The starting design is a nanobody modelled against a DUF1064 domain-containing protein from Planctomycetia.

Target: MNATEKRFEQNVLWTLKAAGEVKSWRYEAVKFRLANNTFYTPDFMVNRADGLVEFVDVKGSGGWEQHTRIKIKVCAEQYPEFVFAGYTEARGSRNRGEFNREEF

Starting nanobody: QVQLQESGGGLVQSGGSLRLSCAASRNISELYTVGWYRQAPGNQRELVASIYGADDTYYVDSVKGRFTISRDIAENTVYLQMNSLNPEDTAVYYCKGAKVRSFNINYYWGKGTQVTVSS

Backbone model:
Amino acid sequence: MNATEKRFEQNVLWTLKAAGEVKSWRYEAVKFRLANNTFYTPDFMVNRADGLVEFVDVKGSGGWEQHTRIKIKVCAEQYPEFVFAGYTEARGSRNRGEFNREEF
Amino acid sequence: QVQLQESGGGLVQSGGSLRLSCAASRNISELYTVGWYRQAPGNQRELVASIYGADDTYYVDSVKGRFTISRDIAENTVYLQMNSLNPEDTAVYYCKGAKVRSFNINYYWGKGTQVTVSS
Repeated sequence: MNATEKRFEQNVLWTLKAAGEVKSWRYEAVKFRLANNTFYTPDFMVNRADGLVEFVDVKGSGGWEQHTRIKIKVCAEQYPEFVFAGYTEARGSRNRGEFNREEF
Repeated sequence: QVQLQESGGGLVQSGGSLRLSCAASRNISELYTVGWYRQAPGNQRELVASIYGADDTYYVDSVKGRFTISRDIAENTVYLQMNSLNPEDTAVYYCKGAKVRSFNINYYWGKGTQVTVSS
């Protein structure tokens, strides 16, 4: 788990748990096969309080690789029973540990 | 809009103690996480301690056993008790609150309070 993912866990997941929106999570718990030799491993599997399972990918302020975004979109279409979200860390030293959510 | 104000900073000798307060302009229970951060000159702002909800806490290794974060909902305030201070603890200390709305988090910073630890 890298430093950005650790800040996400500390600042987002624990906060969402405290707010009663998240029950638990696991780091890199699932690997999706999208096609022959094509895989996607979300950073977190999140058990939501509403009963849905959400898969989360976390990115630093440098943004997303184009192929990663494509893989998430493919997963979201193949598995409509799950929620797929991406979080991007905000730019600037004062905003370190703050994340913006995008749902796929 | 929530506003946060720190107080309790000042000058203290090495080995001494200070208690920082972070007072909220609105009900602090709406801030599901409150954290204390510090920034020394020339350094990045770093997390020192967090409280999640009523009593789940996190501390950076350099302050474990010396600092205690706590929340008093009735007084609308979060505290940082700082014991066994050393000159390396000298920094501006900031409190930061997090409010949740449907998996989105809004953040609120205080203006900071100076802590200076002399040898």

Numbering is sequential along each chain, not by an antibody scheme. All three CDR loops meet the target helix spanning Gln10 to Ala19. CDR3 also reaches the target's Glu21, Arg48, Glu98 and Arg101, while framework residues meet its Arg94, Arg96 and Glu98. Every structure and outcome here is computed, and none has been tested experimentally. Each step substitutes nanobody residues in the running best, initially this design.

## Step 1

Q: Thr33 hydrogen-bonds to target Thr15, Gly53 grazes Ala18, Ser102's backbone bonds to Glu21, and Tyr107 lies against Glu98. What follows from Thr33→Ser, Gly53→Met, Ser102→Arg and Tyr107→Thr?

A: Predicted affinity is much lower. Ser33 and Arg102 keep the bonds, Met53 meets target Ala18, and Thr107 bonds to Glu98. However, binder Tyr52 and Lys96 lose packing, which may outweigh these gains.

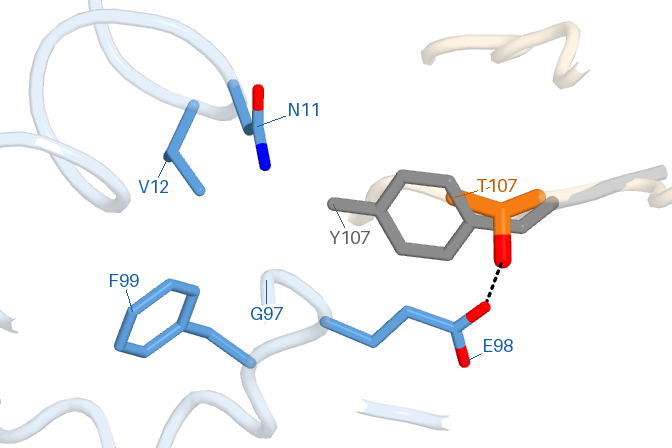
Tyr107→Thr near target Glu98 and Phe99, with the old side chain gray, the new orange and target residues blue. These views use one predicted model apiece and draw its polar contacts as dashes; the text counts only contacts that most of the models share.

## Step 2

Q: In CDR2, Tyr52 and Tyr58 hydrogen-bond to target Gln10, and Tyr52 also covers Trp14. How do Tyr52→Thr and Tyr58→Met fare alongside Ser102→Gly, by Glu21?

A: The modelled interaction gets weaker. Thr52 and Met58 both touch target Trp14, but all three positions lose their hydrogen bonds, a plausible cost.

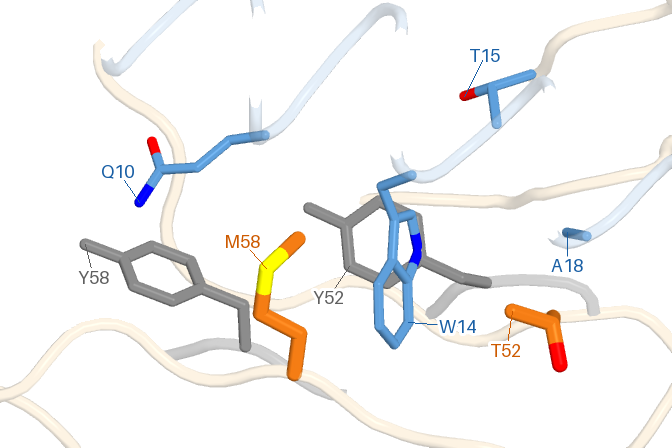
Tyr52→Thr and Tyr58→Met beside target Gln10 and Trp14.

## Step 3

Q: Lys96 forms a salt bridge with target Glu98, Ala98 skims Thr15, and Ile105 rests on Val12, Thr15 and Leu16. What do Lys96→His, Ala98→Pro and Ile105→Met do?

A: They are predicted to be strongly deleterious, leaving no reliable placement. Proline may distort CDR3, though its effect is not isolated.

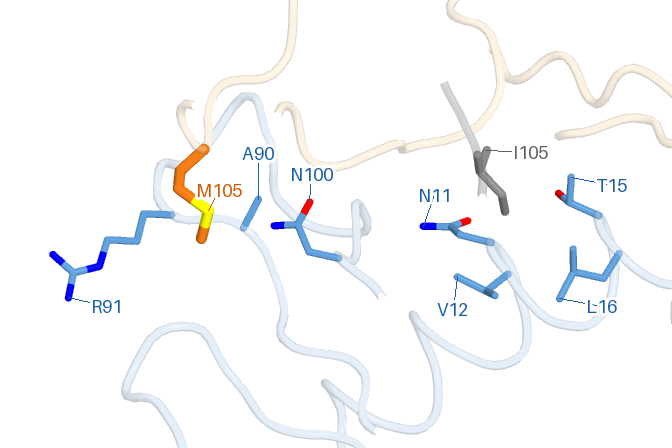
Ile105→Met overlaid on the earlier pose, near target Val12, Thr15 and Leu16.

## Step 4

Q: Tyr58 bonds to target Gln10, Asn104 brushes Arg101, and Tyr107 contacts Glu98. What about Tyr58→Trp, Asn104→Asp and Tyr107→Pro?

A: Predicted affinity is far lower, and the binding position becomes uncertain. Proline removes an aromatic ring and a backbone hydrogen-bond donor, either of which could matter.

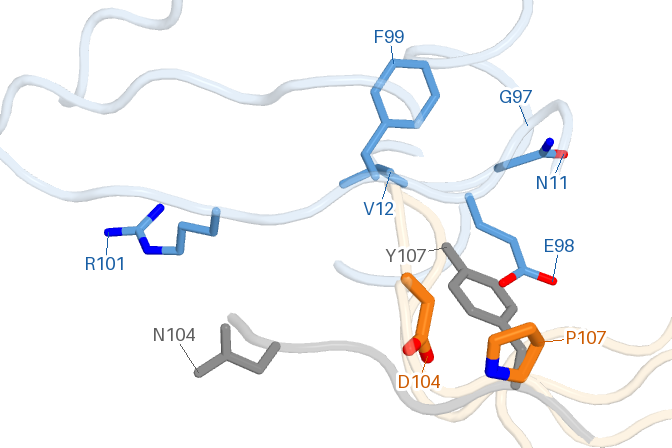
Tyr107→Pro and Asn104→Asp overlaid on the earlier pose, near target Glu98 and Arg101.

## Step 5

Q: Phe103 spans target Leu16, Glu21, Arg48 and Arg101. Ile105 and Tyr52 sit on the helix, and Asp56 grazes Trp14. What comes of Tyr52→His, Asp56→Arg, Phe103→Val and Ile105→Val?

A: The modelled interaction gets much weaker. The nanobody shifts, and among the new residues only Val105 stays engaged, on target Thr15 and Leu16. Losing two large rings probably removes important anchoring.

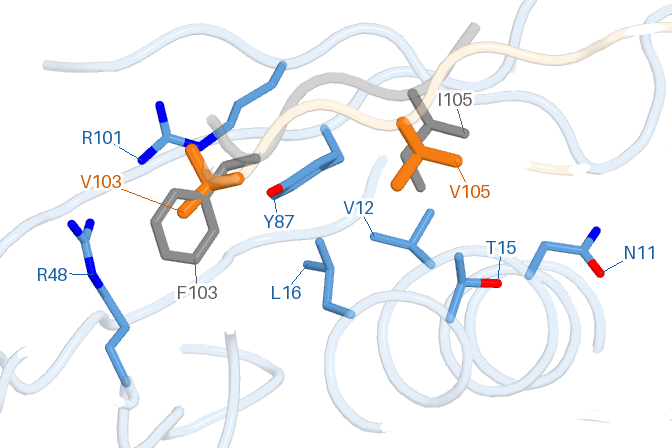
Phe103→Val and Ile105→Val near target Leu16, Arg48 and Arg101.

## Step 6

Q: Tyr32 covers target Ala18 and Ala19, Tyr58 bonds to Gln10, Lys96 pairs with Glu98, and Ser102 holds Glu21. How do Tyr32→Met, Tyr58→Phe, Lys96→Asn and Ser102→Asn perform?

A: Predicted affinity is higher, and all four carry forward. Met32 touches target Ala19, Phe58 packs on Gln10 without hydrogen bonding, and Asn102 keeps the backbone bond. The salt bridge disappears, but framework Tyr37 gains a bond to target Asn11 and Gln44 packs against Arg96. Better overall seating may explain the gain.

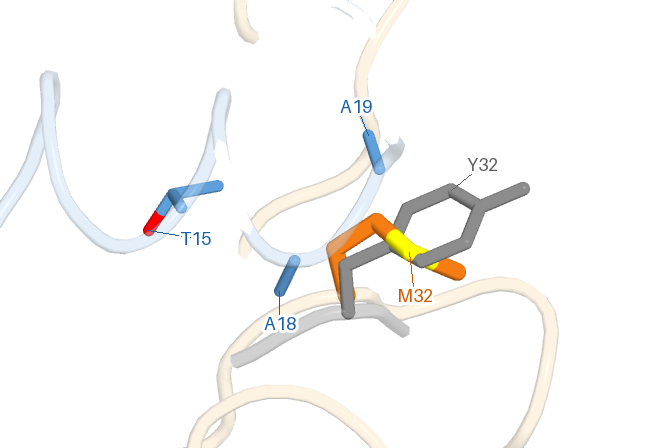
Tyr32→Met beside target Thr15, Ala18 and Ala19.

## Step 7

Q: Thr33 in CDR1 both packs against and hydrogen-bonds to target Thr15. What does Thr33→Asp do alone?

A: It is predicted to be highly deleterious. Asp33 keeps both interactions, so local contacts do not explain this. Partly burying a charge against a neutral residue may be costly.

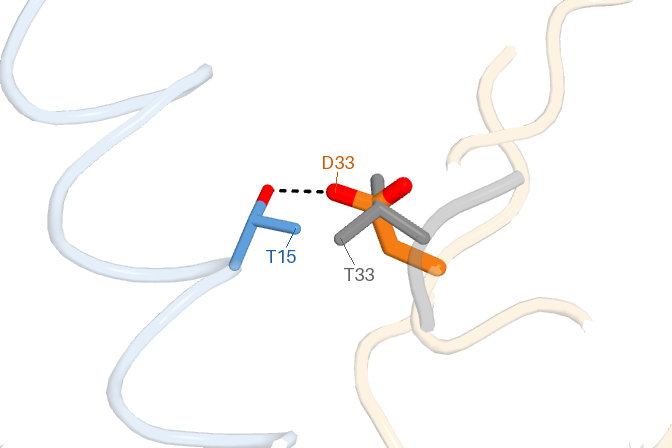
Thr33→Asp beside target Thr15.

## Step 8

Q: Ala98 in CDR3 only skims target Thr15. What happens with Ala98→Ile?

A: The modelled interaction gets stronger, and Ile98 joins the running best. It packs against target Asn11 and Thr15, probably filling space that alanine leaves empty, although neighbouring binder residues trade some contacts.

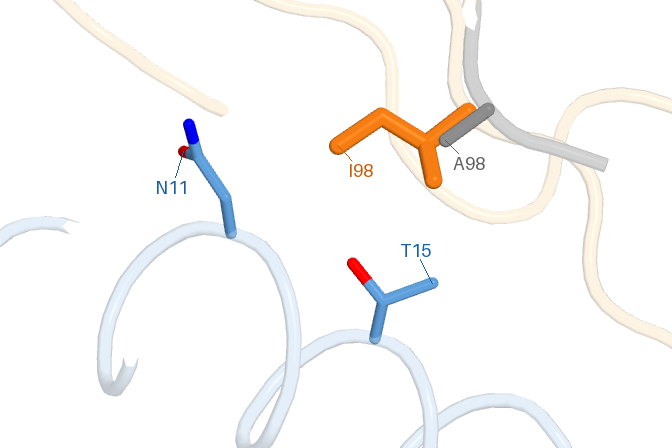
Ala98→Ile beside target Asn11 and Thr15.

## Step 9

Q: Thr33 bonds to target Thr15, Gly53 grazes Ala18, Phe58 meets Gln10, and Tyr107 now bonds to Phe99's backbone. What results from Thr33→Ser, Gly53→Gln, Phe58→Leu and Tyr107→Phe?

A: Predicted affinity is much lower, with no dependable arrangement. As in step 1, positions 33, 53 and 107 change together, so their effects cannot be separated.

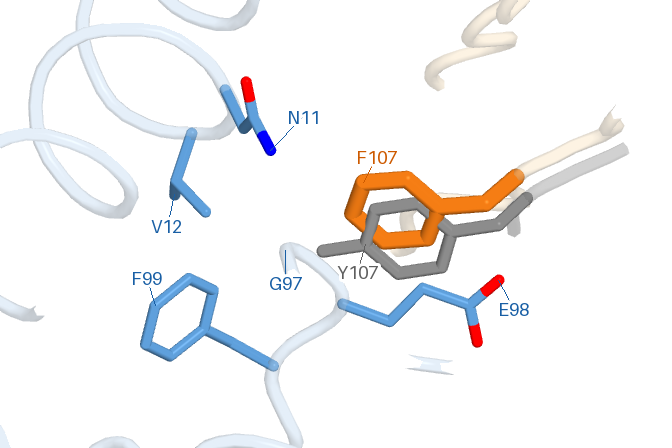
Tyr107→Phe near target Glu98 and Phe99.

## Step 10

Q: Asn102 holds target Glu21 through its backbone. How does Asn102→Ile compare?

A: The modelled interaction gets weaker. The bond survives, leaving the contacts uninformative. Branched, nonpolar isoleucine may suit this loop position poorly.

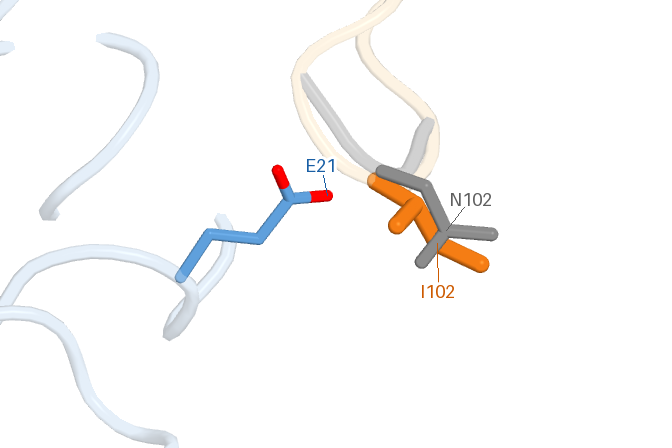
Asn102→Ile beside target Glu21.

## Step 11

Q: Val100 nestles against target Thr15 and Leu16. What is the effect of Val100→Trp?

A: The substitution is predicted to be strongly deleterious. Trp100 reaches target Leu16 and Glu21, but binder Asn102 and Phe103 lose their backbone bonds to Glu21. The bulky ring seems to push the loop away.

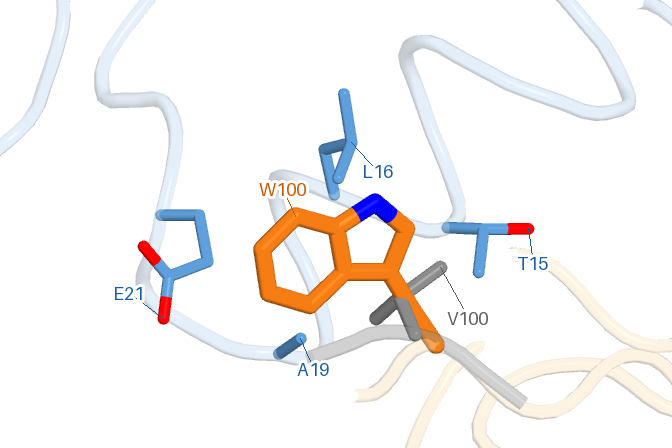
Val100→Trp near target Thr15, Leu16 and Glu21.

## Step 12

Q: Met32 now covers target Thr15, Ala18 and Ala19, Asn104 has no lasting contact, and Ile105 packs only on Val12. What do Met32→Pro, Asn104→Arg and Ile105→Phe bring?

A: Predicted affinity is higher, and all three are retained. Pro32 keeps methionine's contacts, Arg104 remains unengaged, and Phe105 spans target Val12, Thr15 and Leu16. Binder Asp56 also settles against Trp14. Broader nonpolar coverage and a stiffer CDR1 could both contribute.

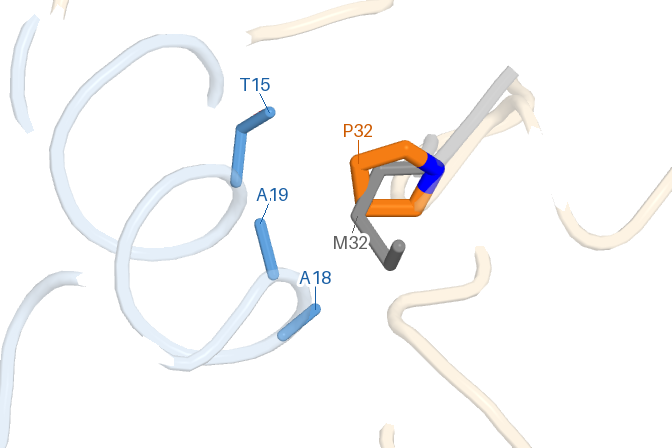
Met32→Pro beside target Thr15, Ala18 and Ala19.

## Step 13

Q: Tyr52 packs on target Gln10 and Trp14 and bonds to Gln10's backbone. What does Tyr52→Gly do?

A: The modelled interaction gets far weaker. Gly52 loses touch with the target, and a new bond from binder Ser50 to Gln10 does not compensate. Tyrosine's ring and hydroxyl apparently anchor CDR2.

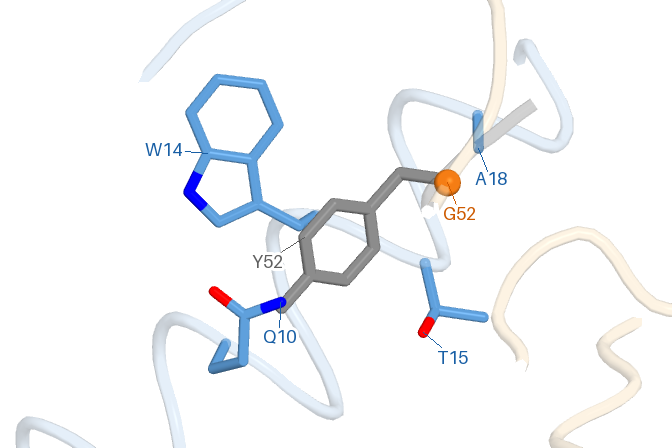
Tyr52→Gly near target Gln10 and Trp14.

## Step 14

Q: Phe105 lies across target Val12, Thr15 and Leu16. How does Phe105→Leu fare?

A: Predicted affinity is lower. Leu105 reaches only target Val12, as isoleucine did just before step 12. The broader ring probably covers this patch better.

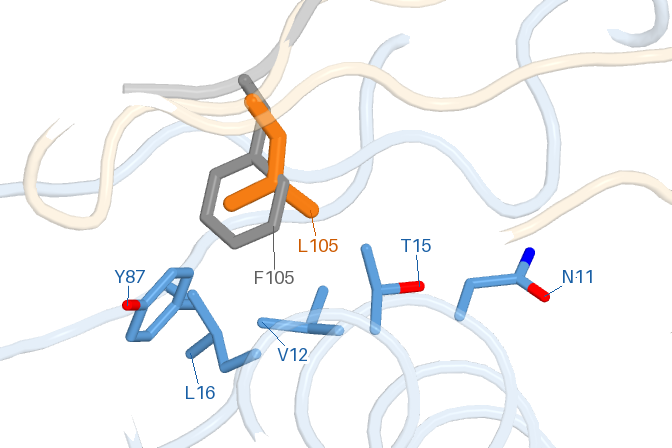
Phe105→Leu near target Val12, Thr15 and Leu16.

## Step 15

Q: Pro32, Ile98 and Val100 surround target Thr15. What follows from Pro32→Gln, Ile98→Leu and Val100→Asp?

A: Together they are predicted to be highly deleterious, and no convincing complex emerges. Aspartate beside the target's nonpolar Leu16 and acidic Glu21 is one suspect.

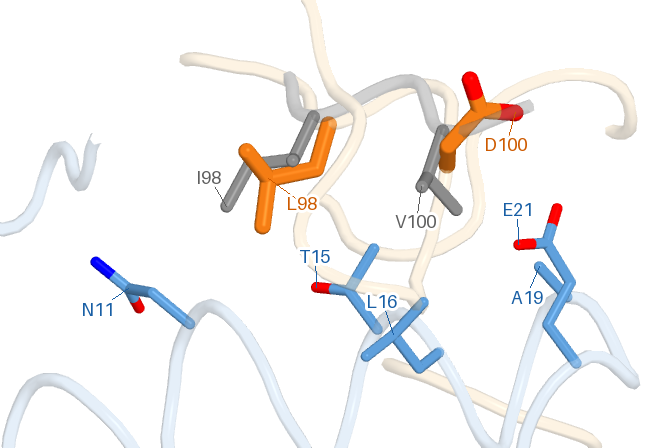
Ile98→Leu and Val100→Asp overlaid on the earlier pose, near target Thr15, Leu16 and Glu21.

## Step 16

Q: Thr33 bonds to target Thr15, while Phe103 and Phe105 flank Leu16. What happens with Thr33→Met, Phe103→Asn and Phe105→Val?

A: The modelled interaction gets much weaker, with the nanobody's placement unresolved. Removing both rings and a hydroxyl likely sacrifices packing and hydrogen bonding together.

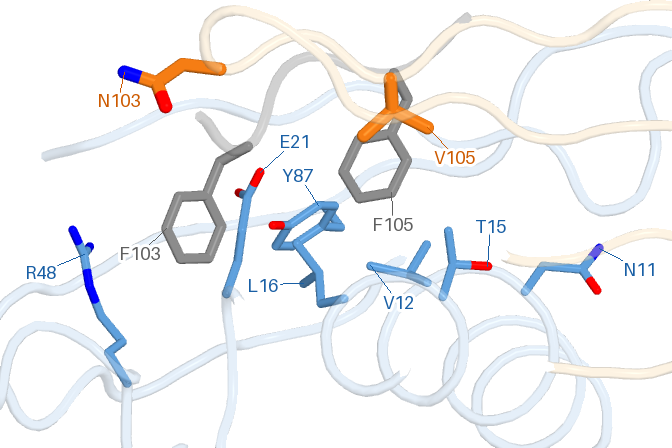
Phe103→Asn and Phe105→Val overlaid on the earlier pose, near target Val12, Leu16 and Arg48.

## Step 17

Q: Pro32 and Thr33 meet target Thr15, Phe58 meets Gln10, and Arg104 has no regular partner. What about Pro32→Asp, Thr33→Val, Phe58→Tyr and Arg104→Asn?

A: Predicted affinity is far lower. Asp32 touches only target Ala19, and Val33 cannot hydrogen-bond to Thr15. Tyr58 still packs on Gln10 and Asn104 stays unengaged, so a loosened CDR1 is the likelier cause.

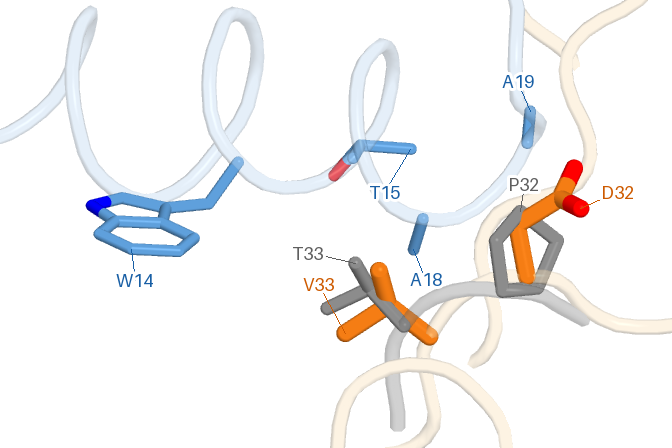
Pro32→Asp and Thr33→Val near target Thr15, Ala18 and Ala19.

## What the predictions favor

The best design comes from step 12, with a confidently modelled interface and much higher predicted affinity than the start. It carries Tyr32→Pro, Tyr58→Phe, Lys96→Asn, Ala98→Ile, Ser102→Asn, Asn104→Arg and Ile105→Phe.

Final nanobody: QVQLQESGGGLVQSGGSLRLSCAASRNISELPTVGWYRQAPGNQRELVASIYGADDTFYVDSVKGRFTISRDIAENTVYLQMNSLNPEDTAVYYCNGIKVRNFRFNYYWGKGTQVTVSS

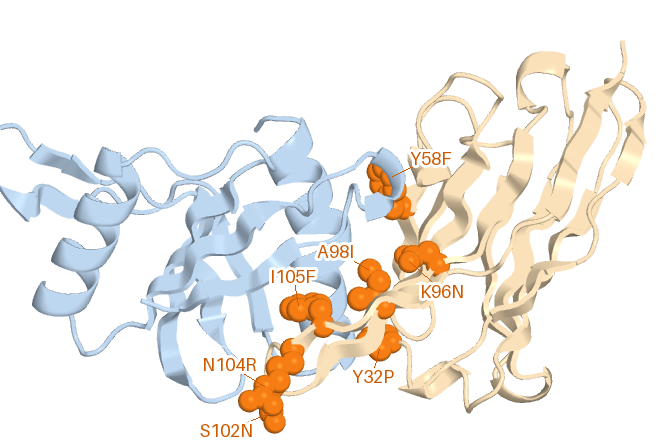
The final complex, with the target pale blue, the nanobody pale orange and substituted side chains as orange spheres.

The predictions favor close, mostly nonpolar coverage of the target helix around Thr15. Single substitutions support the binder's Ile98 against Asn11 and Thr15, compact Val100 against Thr15 and Leu16, and aromatic Phe105 across Val12 to Leu16. They also support neutral Thr33 bonding to Thr15, Tyr52 on Gln10 and Trp14, and asparagine over isoleucine at 102, beside Glu21.

The binder's Pro32, Phe58, Phe103 and Tyr107 add packing, but their evidence comes only from combined changes. The starting salt bridge to target Glu98 appears dispensable. The predictions argue against acidic side chains near target Thr15, bulk at binder position 100 that disrupts the backbone bonds to Glu21, and trimming the rings at 52 and 105.